Researcher: A phenylalanine exposed on a helix marks this site on the ribonuclease P protein component from Flavobacteriales.

The target sequence is: MSATFGKDEKLKSRKAIERLFTDSRSYSVYPLRIVYRVSEQEKNQFAVSVSKKRFKLAVDRNKMKRRIREAYRLNKTLLDNSPLRYEMMVIYLSKDKNSFLEIEKAMQVILKKLVSVSNAH

The starting minibinder, 80 residues long, is: DPGLTKEEKKARLLRLLRNFFVRAFGEKDGNALLNQVKNAGKVAKSREDLFNRMKPIFDEYGIDEPIFRYIAAKWWDTFQ

Here is the predicted structure of the unmutated complex.
Amino acid sequence: MSATFGKDEKLKSRKAIERLFTDSRSYSVYPLRIVYRVSEQEKNQFAVSVSKKRFKLAVDRNKMKRRIREAYRLNKTLLDNSPLRYEMMVIYLSKDKNSFLEIEKAMQVILKKLVSVSNAH
Amino acid sequence: DPGLTKEEKKARLLRLLRNFFVRAFGEKDGNALLNQVKNAGKVAKSREDLFNRMKPIFDEYGIDEPIFRYIAAKWWDTFQ
């Protein structure tokens, strides 16, 4: 059963946004980049950015946002290998409509990276 | 914030925004975004005018409303 991506997992709180601005790291696995911080809340928070520089049409940007959100939703349990939760913003770097499989592979590498960095401390 | 002049508070905000925009979008696009935000800030006549000017800028980068509402409010409170 895939985990739900509910509204309480959207990155929207003022405190989370402020902390991401002041103290965050980035990591890139093409076609994705993640900007992230260890959360002080006991929940993961997730946002997606697809710019007009990548796709002029809103329908295309929304399509890619949905692919990225789905890849996260299906794989977010990888983060359960860490005692930490994360505030995350994922940015799409490609001008191509990468397949779901390509996006999912990049997402898995990113999430495993977050766990591995956290466990080293 | 005690101990910081208004000019120091402005400089701190610009540094934090630049660092975040560059971290998210790279040096070229991140600096371009900061410049667009600064230009909007220079011409805005009210808090709501600033938000309305920033909205299309952040929409261009795919940044959602909660995030750019925070930026617009922080900018106005710091620069006004």
């Amino acid at each position: 059963m895939s985990a739900t991506f509910g509204k309480d997992e959207k990155l929207k709180s003022r405190k989370a946004i402020e902390r991401l601005f002041t103290d965050s790291r980035s990591y890139s696995v093409y076609p994705l980049r993640i900007v992230y911080r260890v959360s002080e809340q006991e929940k993961n928070q997730f946002a997606v950015s697809v710019s007009k520089k990548r796709f002029k049409l809103a329908v295309d940007r929304n399509k890619m946002k949905r692919r990225i959100r789905e890849a996260y939703r299906l794989n977010k349990t990888l983060l359960d290998n860490s005692p930490l939760r994360y505030e995350m913003m994922v940015i799409y770097l490609s001008k191509d409509k990468n397949s779901f499989l390509e996006i999912e592979k990049a997402m898995q590498v990113i999430l495993k990276k977050l766990v591995s960095v956290s466990n080293a401390h | 914030d005690p101990g910081l002049t208004k000019e120091e508070k402005k400089a701190r905000l610009l540094r934090l925004l630049r660092n975040f925009f560059v971290r998210a979008f790279g040096e070229k696009d991140g600096n371009a975004l900061l410049n667009q935000v600064k230009n909007a800030g220079k011409v805005a006549k009210s808090r709501e005018d600033l938000f309305n000017r920033m909205k299309p800028i952040f929409d261009e980068y795919g940044i959602d409303e909660p995030i750019f509402r925070y930026i617009a409010a922080k900018w106005w409170d710091t620069f006004q």

How do they fit together?

Modeller: The structures are predictions, and every effect on binding comes from a computed assessment of the interface rather than a measurement. That phenylalanine is target Phe21, surrounded by binder Leu17 and Phe20 from helix 1 and Ile67, Tyr70 and Ile71 from helix 4. Binder Arg23 hydrogen-bonds to target Ser24, while the backbones of binder Glu60 and Tyr61 bond to target Lys52 and Ser49.

Researcher: With the start as the current lead, what do the binder mutations Phe20→Asp + Gly62→Ser do?

Modeller: Computed binding goes down sharply, and no reliable complex emerges. Binder Phe20 normally rests against target Leu20, Phe21 and Met89, where burying a charge is probably costly. Binder Gly62 sits in a loop near target Ser49 and Val50, and its replacement may also contribute.

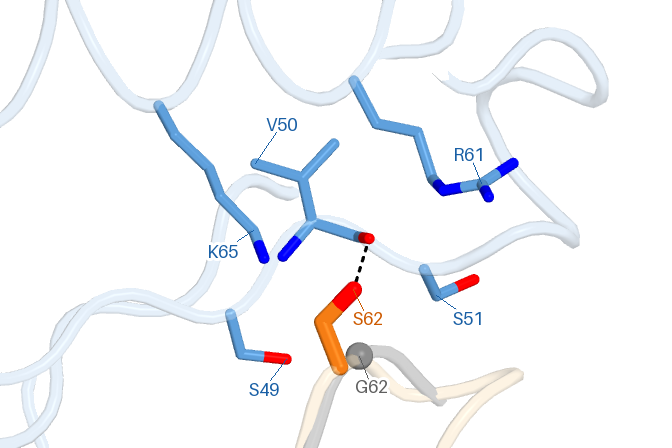
Gly62→Ser near target Ser49, Val50 and Lys65, with the old side chain gray, the new one orange and target residues blue. Throughout, dashed lines are the polar contacts of just the one model drawn; a bond that most other predictions lack is treated as absent in the text.

Researcher: What about Arg23→Tyr + Tyr70→Gln?

Modeller: This variant scores below the current lead. Binder Tyr23 loses arginine's hydrogen bonds to target Ser24, and binder Gln70 keeps target Arg14 and Ile17 but no longer reaches Glu18 or Phe21. Either loss could account for the drop.

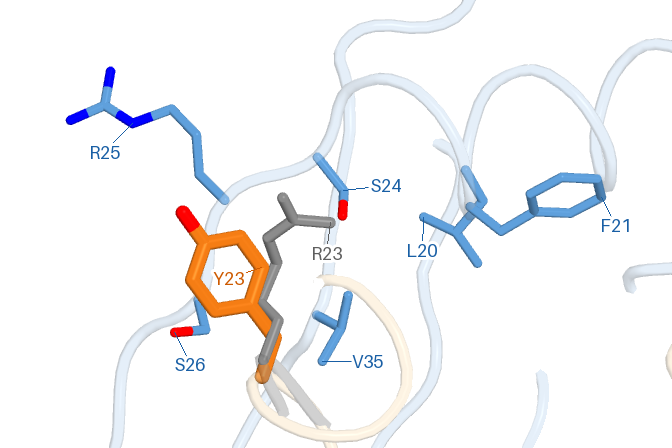
Arg23→Tyr beside target Ser24, Arg25, Ser26 and Val35.

Researcher: And Phe20→Val + Asp29→Phe?

Modeller: It is a far poorer predicted binder, with no dependable placement on the target. Valine may underfill the space of the binder's Phe20 ring, while helix 2 loses an acid that lies against target Lys53. Their effects can't be separated.

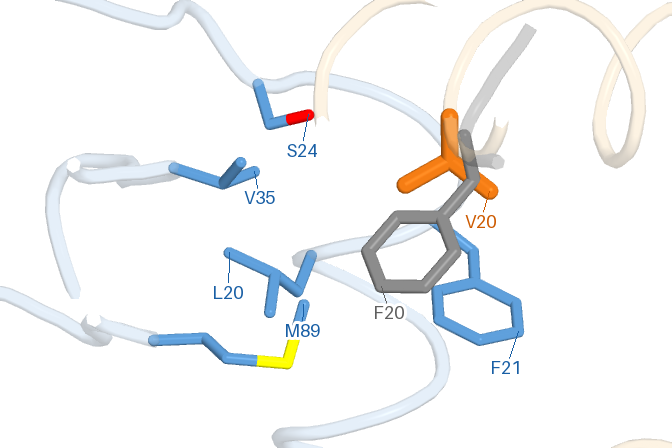
Phe20→Val facing target Leu20, Phe21 and Met89.

Researcher: How does Phe20→Glu + Gly62→Val fare?

Modeller: The pair is expected to hurt badly, and the binder's position becomes uncertain. Glutamate is longer than aspartate but still brings charge to a hydrophobic patch. Branched valine may also crowd the binder loop where glycine skims the target.

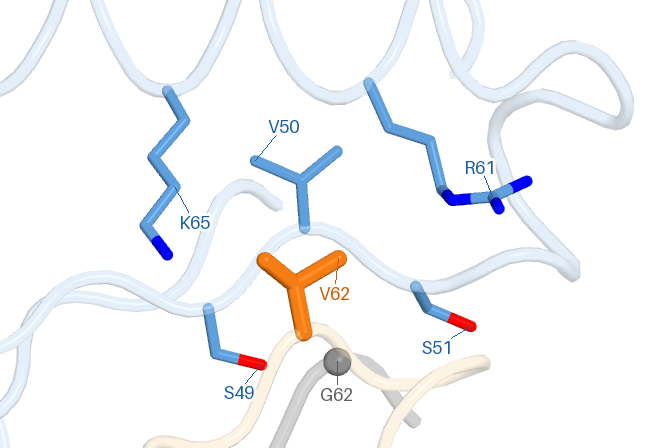
Gly62→Val near target Ser49, Val50, Ser51 and Lys65.

Researcher: What happens with Leu17→Glu + Ala24→Leu?

Modeller: Computed binding is essentially unchanged, so neither is kept. In helix 1, binder Glu17 still touches target Phe21. Binder Leu24 retains the backbone hydrogen bond to target Arg33 and adds packing against Val35, Met89 and Ile91, but binder Ile67 shifts from target Phe21 to Met89. Gains and losses may cancel.

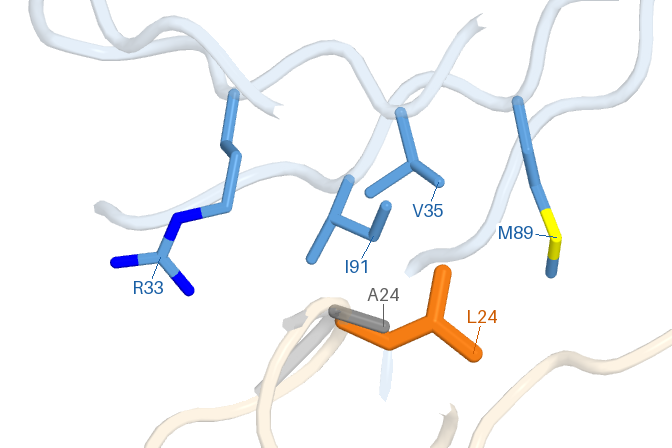
Ala24→Leu among target Arg33, Val35, Met89 and Ile91.

Researcher: And Arg23→Met + Phe25→Gln, both in helix 1?

Modeller: Computed binding goes down. Methionine covers the same target residues as arginine but lacks its hydrogen bonds to target Ser24. Binder Gln25 gives up the ring's contact with target Ile91 and only grazes Arg33. Both polar bonding and hydrophobic cover are lost, and either could matter.

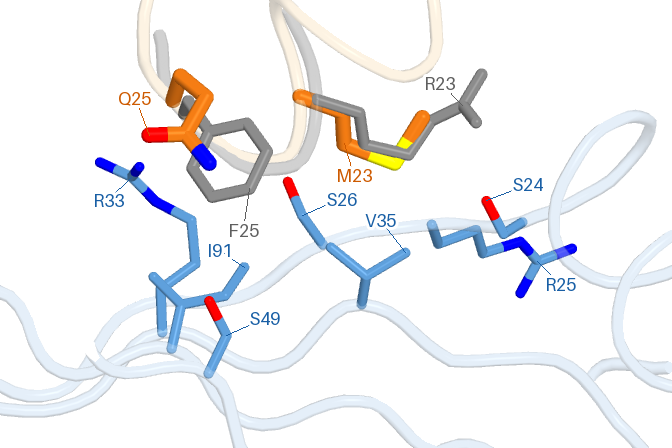
Arg23→Met + Phe25→Gln with target Ser24, Arg33, Val35 and Ile91.

Researcher: What does Phe20→Tyr + Tyr70→Ile give?

Modeller: A poorer predicted binder. Binder Tyr20 keeps phenylalanine's partners and adds target Val35, but binder positions 70 and 67 both lose target Phe21. The cost may come from uncovering that ring, or from placing a hydroxyl in greasy surroundings.

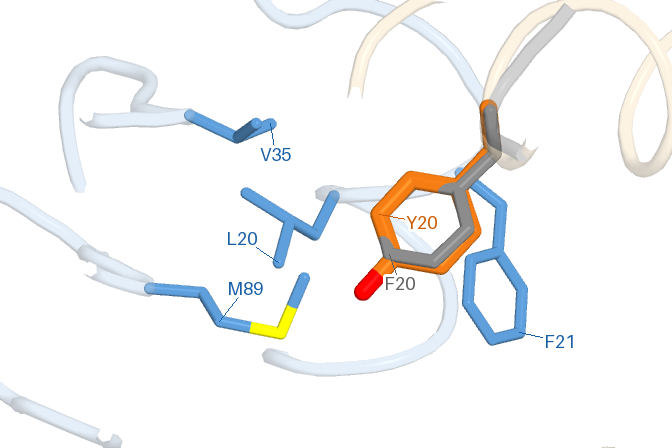
Phe20→Tyr against target Leu20, Phe21, Val35 and Met89.

Researcher: How about Arg23→Trp + Tyr70→Trp?

Modeller: That scores far below the current lead, without a trustworthy bound structure. Tryptophan probably cannot reproduce arginine's bonds to target Ser24, and the bulky rings may not fit, though there are no contacts to confirm this.

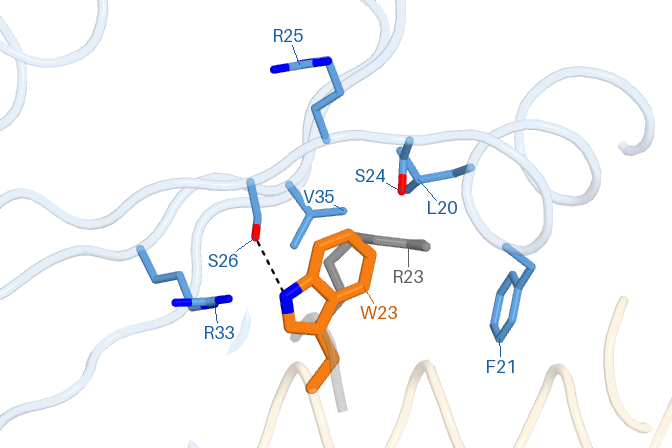
Arg23→Trp near target Ser24, Arg25, Ser26 and Val35.

Researcher: And Phe20→Ile + Tyr61→Ile?

Modeller: It scores about level with the current lead, which stays. Binder Ile20 contacts only target Phe21, but binder Leu16 moves onto that ring and Ala24 meets target Ile91, perhaps compensating. In helix 3, binder Ile61 preserves the bond to target Ser49, which uses the binder's backbone and needs no tyrosine.

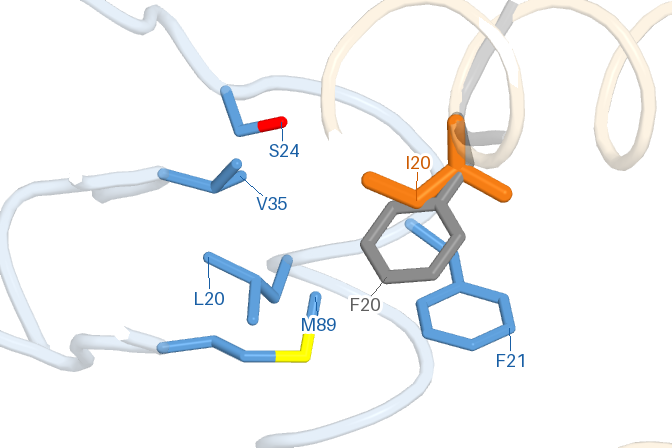
Phe20→Ile beside target Leu20, Phe21 and Met89.

Researcher: What is the effect of Phe20→Ala + Asp64→Leu?

Modeller: Together they are expected to hurt. Binder Ala20 touches target Phe21 but falls short of Leu20 and Met89. Leucine removes a binder loop acid near target Lys65 and makes little contact itself, and binder Tyr61 loses its bond to target Ser49. An underfilled hydrophobic patch is one plausible cause.

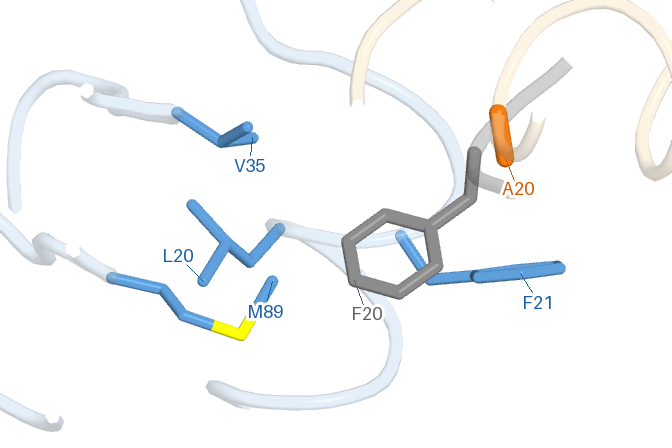
Phe20→Ala opposite target Leu20, Phe21 and Met89.

Researcher: What about Gly41→Asn + Glu60→Asp?

Modeller: Predicted binding holds steady, and the pair is not carried forward. Binder position 41, in helix 2, has no lasting target contact either way. Binder Asp60, in helix 3, lies against target Lys52 and makes the same backbone hydrogen bond as glutamate.

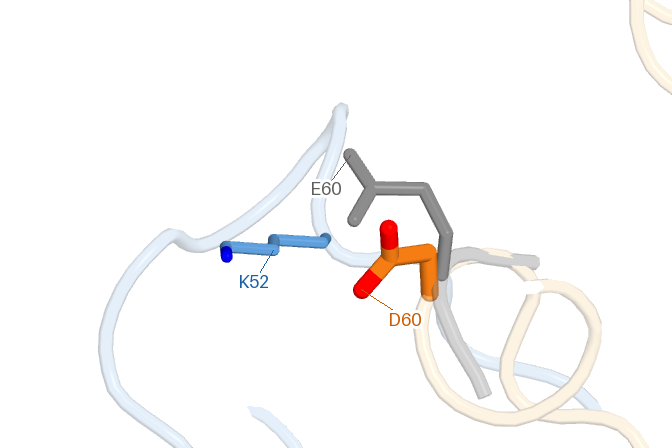
Glu60→Asp next to target Lys52.

Researcher: And Leu16→Thr + Phe20→Tyr?

Modeller: This one scores below the current lead. Binder Thr16, in helix 1, keeps target Thr22 and adds Phe21, while binder Tyr20 trades target Met89 for Val35. Both variants with this tyrosine fall behind, suggesting an unwelcome hydroxyl, but each carries another mutation.

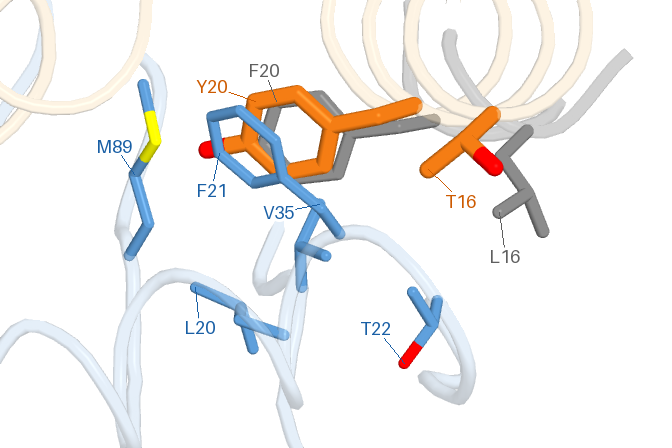
Leu16→Thr + Phe20→Tyr with target Phe21, Thr22, Val35 and Met89.

Researcher: How does Glu60→Asp + Ala73→Asp compare?

Modeller: Computed binding goes up, and this variant becomes the current lead. Binder Asp60 keeps its hold on target Lys52. In helix 4, binder Asp73 just reaches target Arg14, where alanine has no steady contact, so charge attraction is a plausible contributor. Binder Asp64 also gains a salt bridge to target Lys65, although that appears in several poorer variants too. The credit belongs to the pair.

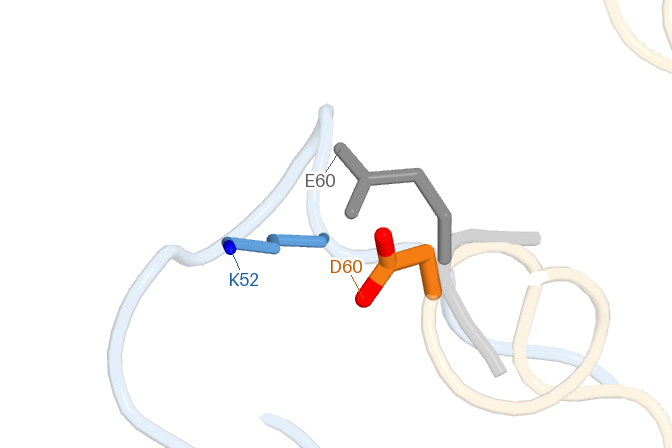
Glu60→Asp alongside target Lys52.

Researcher: On that background, what does Leu17→Ser + Tyr70→Phe do?

Modeller: It scores far above the current lead and replaces it. Binder Ser17 still touches target Phe21, and binder Phe70 keeps target Arg14, Ile17, Glu18 and Phe21. Binder Leu13 and Leu16 now meet target Phe21 as binder Ile67 leaves it, and binder Tyr61 gains target Lys53. The smaller serine may let helix 1 settle around the target ring, and dropping the hydroxyl may make binder position 70 easier to bury. Neither effect is isolated.

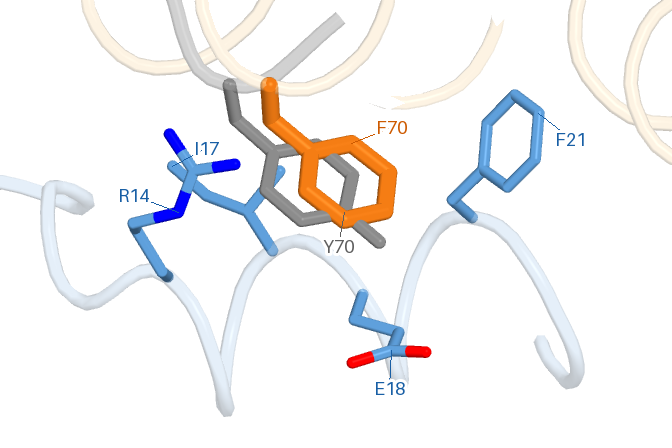
Tyr70→Phe against target Arg14, Ile17, Glu18 and Phe21.

Researcher: What about Ile63→Leu + Asp64→Glu in the binder loop?

Modeller: Computed binding hardly moves, so the current lead stands. Binder Leu63 gains contact with target Met89, and Glu64 forms a salt bridge with target Arg69, whereas aspartate only brushes target Val48 and Lys65. The added contacts bring no evident benefit.

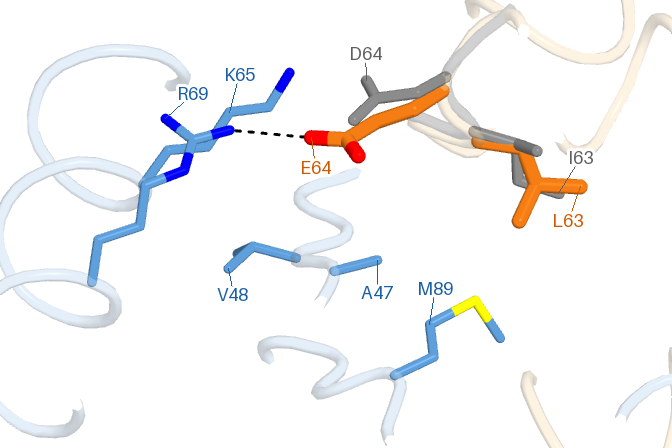
Ile63→Leu + Asp64→Glu near target Lys65, Arg69 and Met89.

Researcher: And Gly41→Ile + Phe51→Tyr?

Modeller: They are expected to make little difference, and are not kept. These positions in binder helices 2 and 3 have no persistent contact with the target before or after, which fits the result.

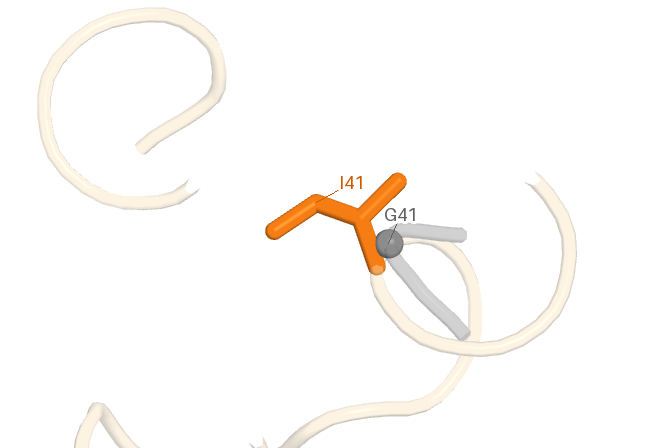
Gly41→Ile, with no target residue close enough to be drawn.

Researcher: What comes of Leu13→Ala + Gly62→Ser?

Modeller: Computed binding goes down steeply. Binder Ala13, in helix 1, no longer reaches target Phe21, and binder Leu16 loses it too. Binder Ser62 presses against target Ser49, Val50 and Lys65 and bonds to the Val50 backbone, while binder Tyr61 slips off target Lys53. Uncovering the target ring may be the cost, or the loop may need glycine's small size and flexibility.

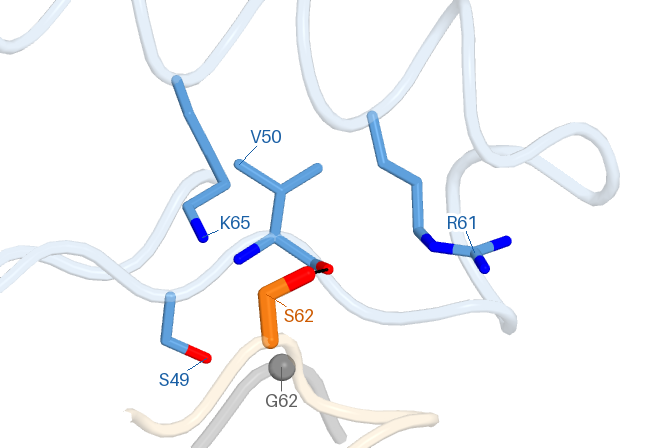
Gly62→Ser beside target Ser49, Val50 and Lys65.

Researcher: How about Gly26→Arg + Ile67→Lys?

Modeller: That is a poorer predicted binder. Binder Arg26, in a loop, puts positive charge against target Arg33, which glycine only grazes, and binder Ala24 loses its bond to that residue. Binder Lys67 keeps target Ile17 and adds Met89, but brings charge to hydrophobic neighbours. Repulsion and charge burial are both plausible penalties.

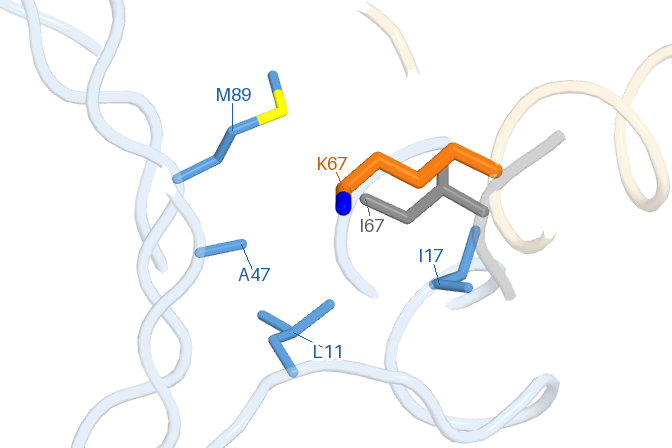
Ile67→Lys among target Leu11, Ile17, Ala47 and Met89.

Researcher: And Leu16→Lys + Phe20→Pro?

Modeller: These are expected to hurt severely, and no convincing complex is predicted. Both remove hydrophobic side chains from around target Phe21, and proline probably also distorts binder helix 1 because it cannot donate a backbone hydrogen bond.

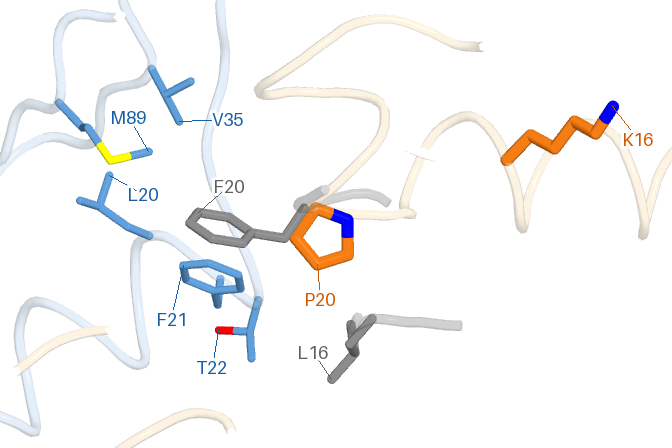
Leu16→Lys + Phe20→Pro facing target Leu20, Phe21, Thr22 and Met89.

Researcher: Which design comes out best overall?

Modeller: The one carrying Leu17→Ser + Glu60→Asp + Tyr70→Phe + Ala73→Asp. It scores far above the start, and its interface is predicted with confidence.

Its sequence is: DPGLTKEEKKARLLRLSRNFFVRAFGEKDGNALLNQVKNAGKVAKSREDLFNRMKPIFDDYGIDEPIFRFIADKWWDTFQ

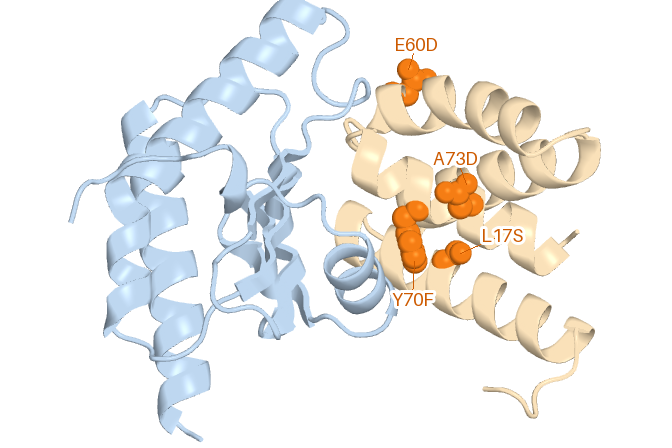
The whole final complex, with the target pale blue, the binder pale orange and side chains that differ from the start as orange spheres.

Researcher: So what does this target want from a binder?

Modeller: The predictions favor a largely hydrophobic enclosure for target Phe21, made of binder Leu13, Leu16, Phe20, Phe70 and Ile71, with a small Ser17 alongside. Binder position 20 suits a sizeable nonpolar side chain, with isoleucine tolerated in one pairing. Binder Phe25 and Ile67 extend the nonpolar contact to target Ile91 and Ile17.

Around that core, they favor binder Arg23 for its hydrogen bonds to target Ser24, and complementary charges: in the best design, binder Asp73 and Lys74 form salt bridges with target Arg14 and Glu18. Binder positions 24, 60 and 61 bond through their backbones and appear more tolerant of side-chain changes.

They disfavor variants that put an acid, proline, valine, alanine or tyrosine at binder position 20, trim Leu13, replace Arg23 or Gly62, or put glutamine, isoleucine or tryptophan at 70. The same goes for added positive charge at binder positions 26 and 67. Since all the mutations come in pairs, each single-position preference remains an inference.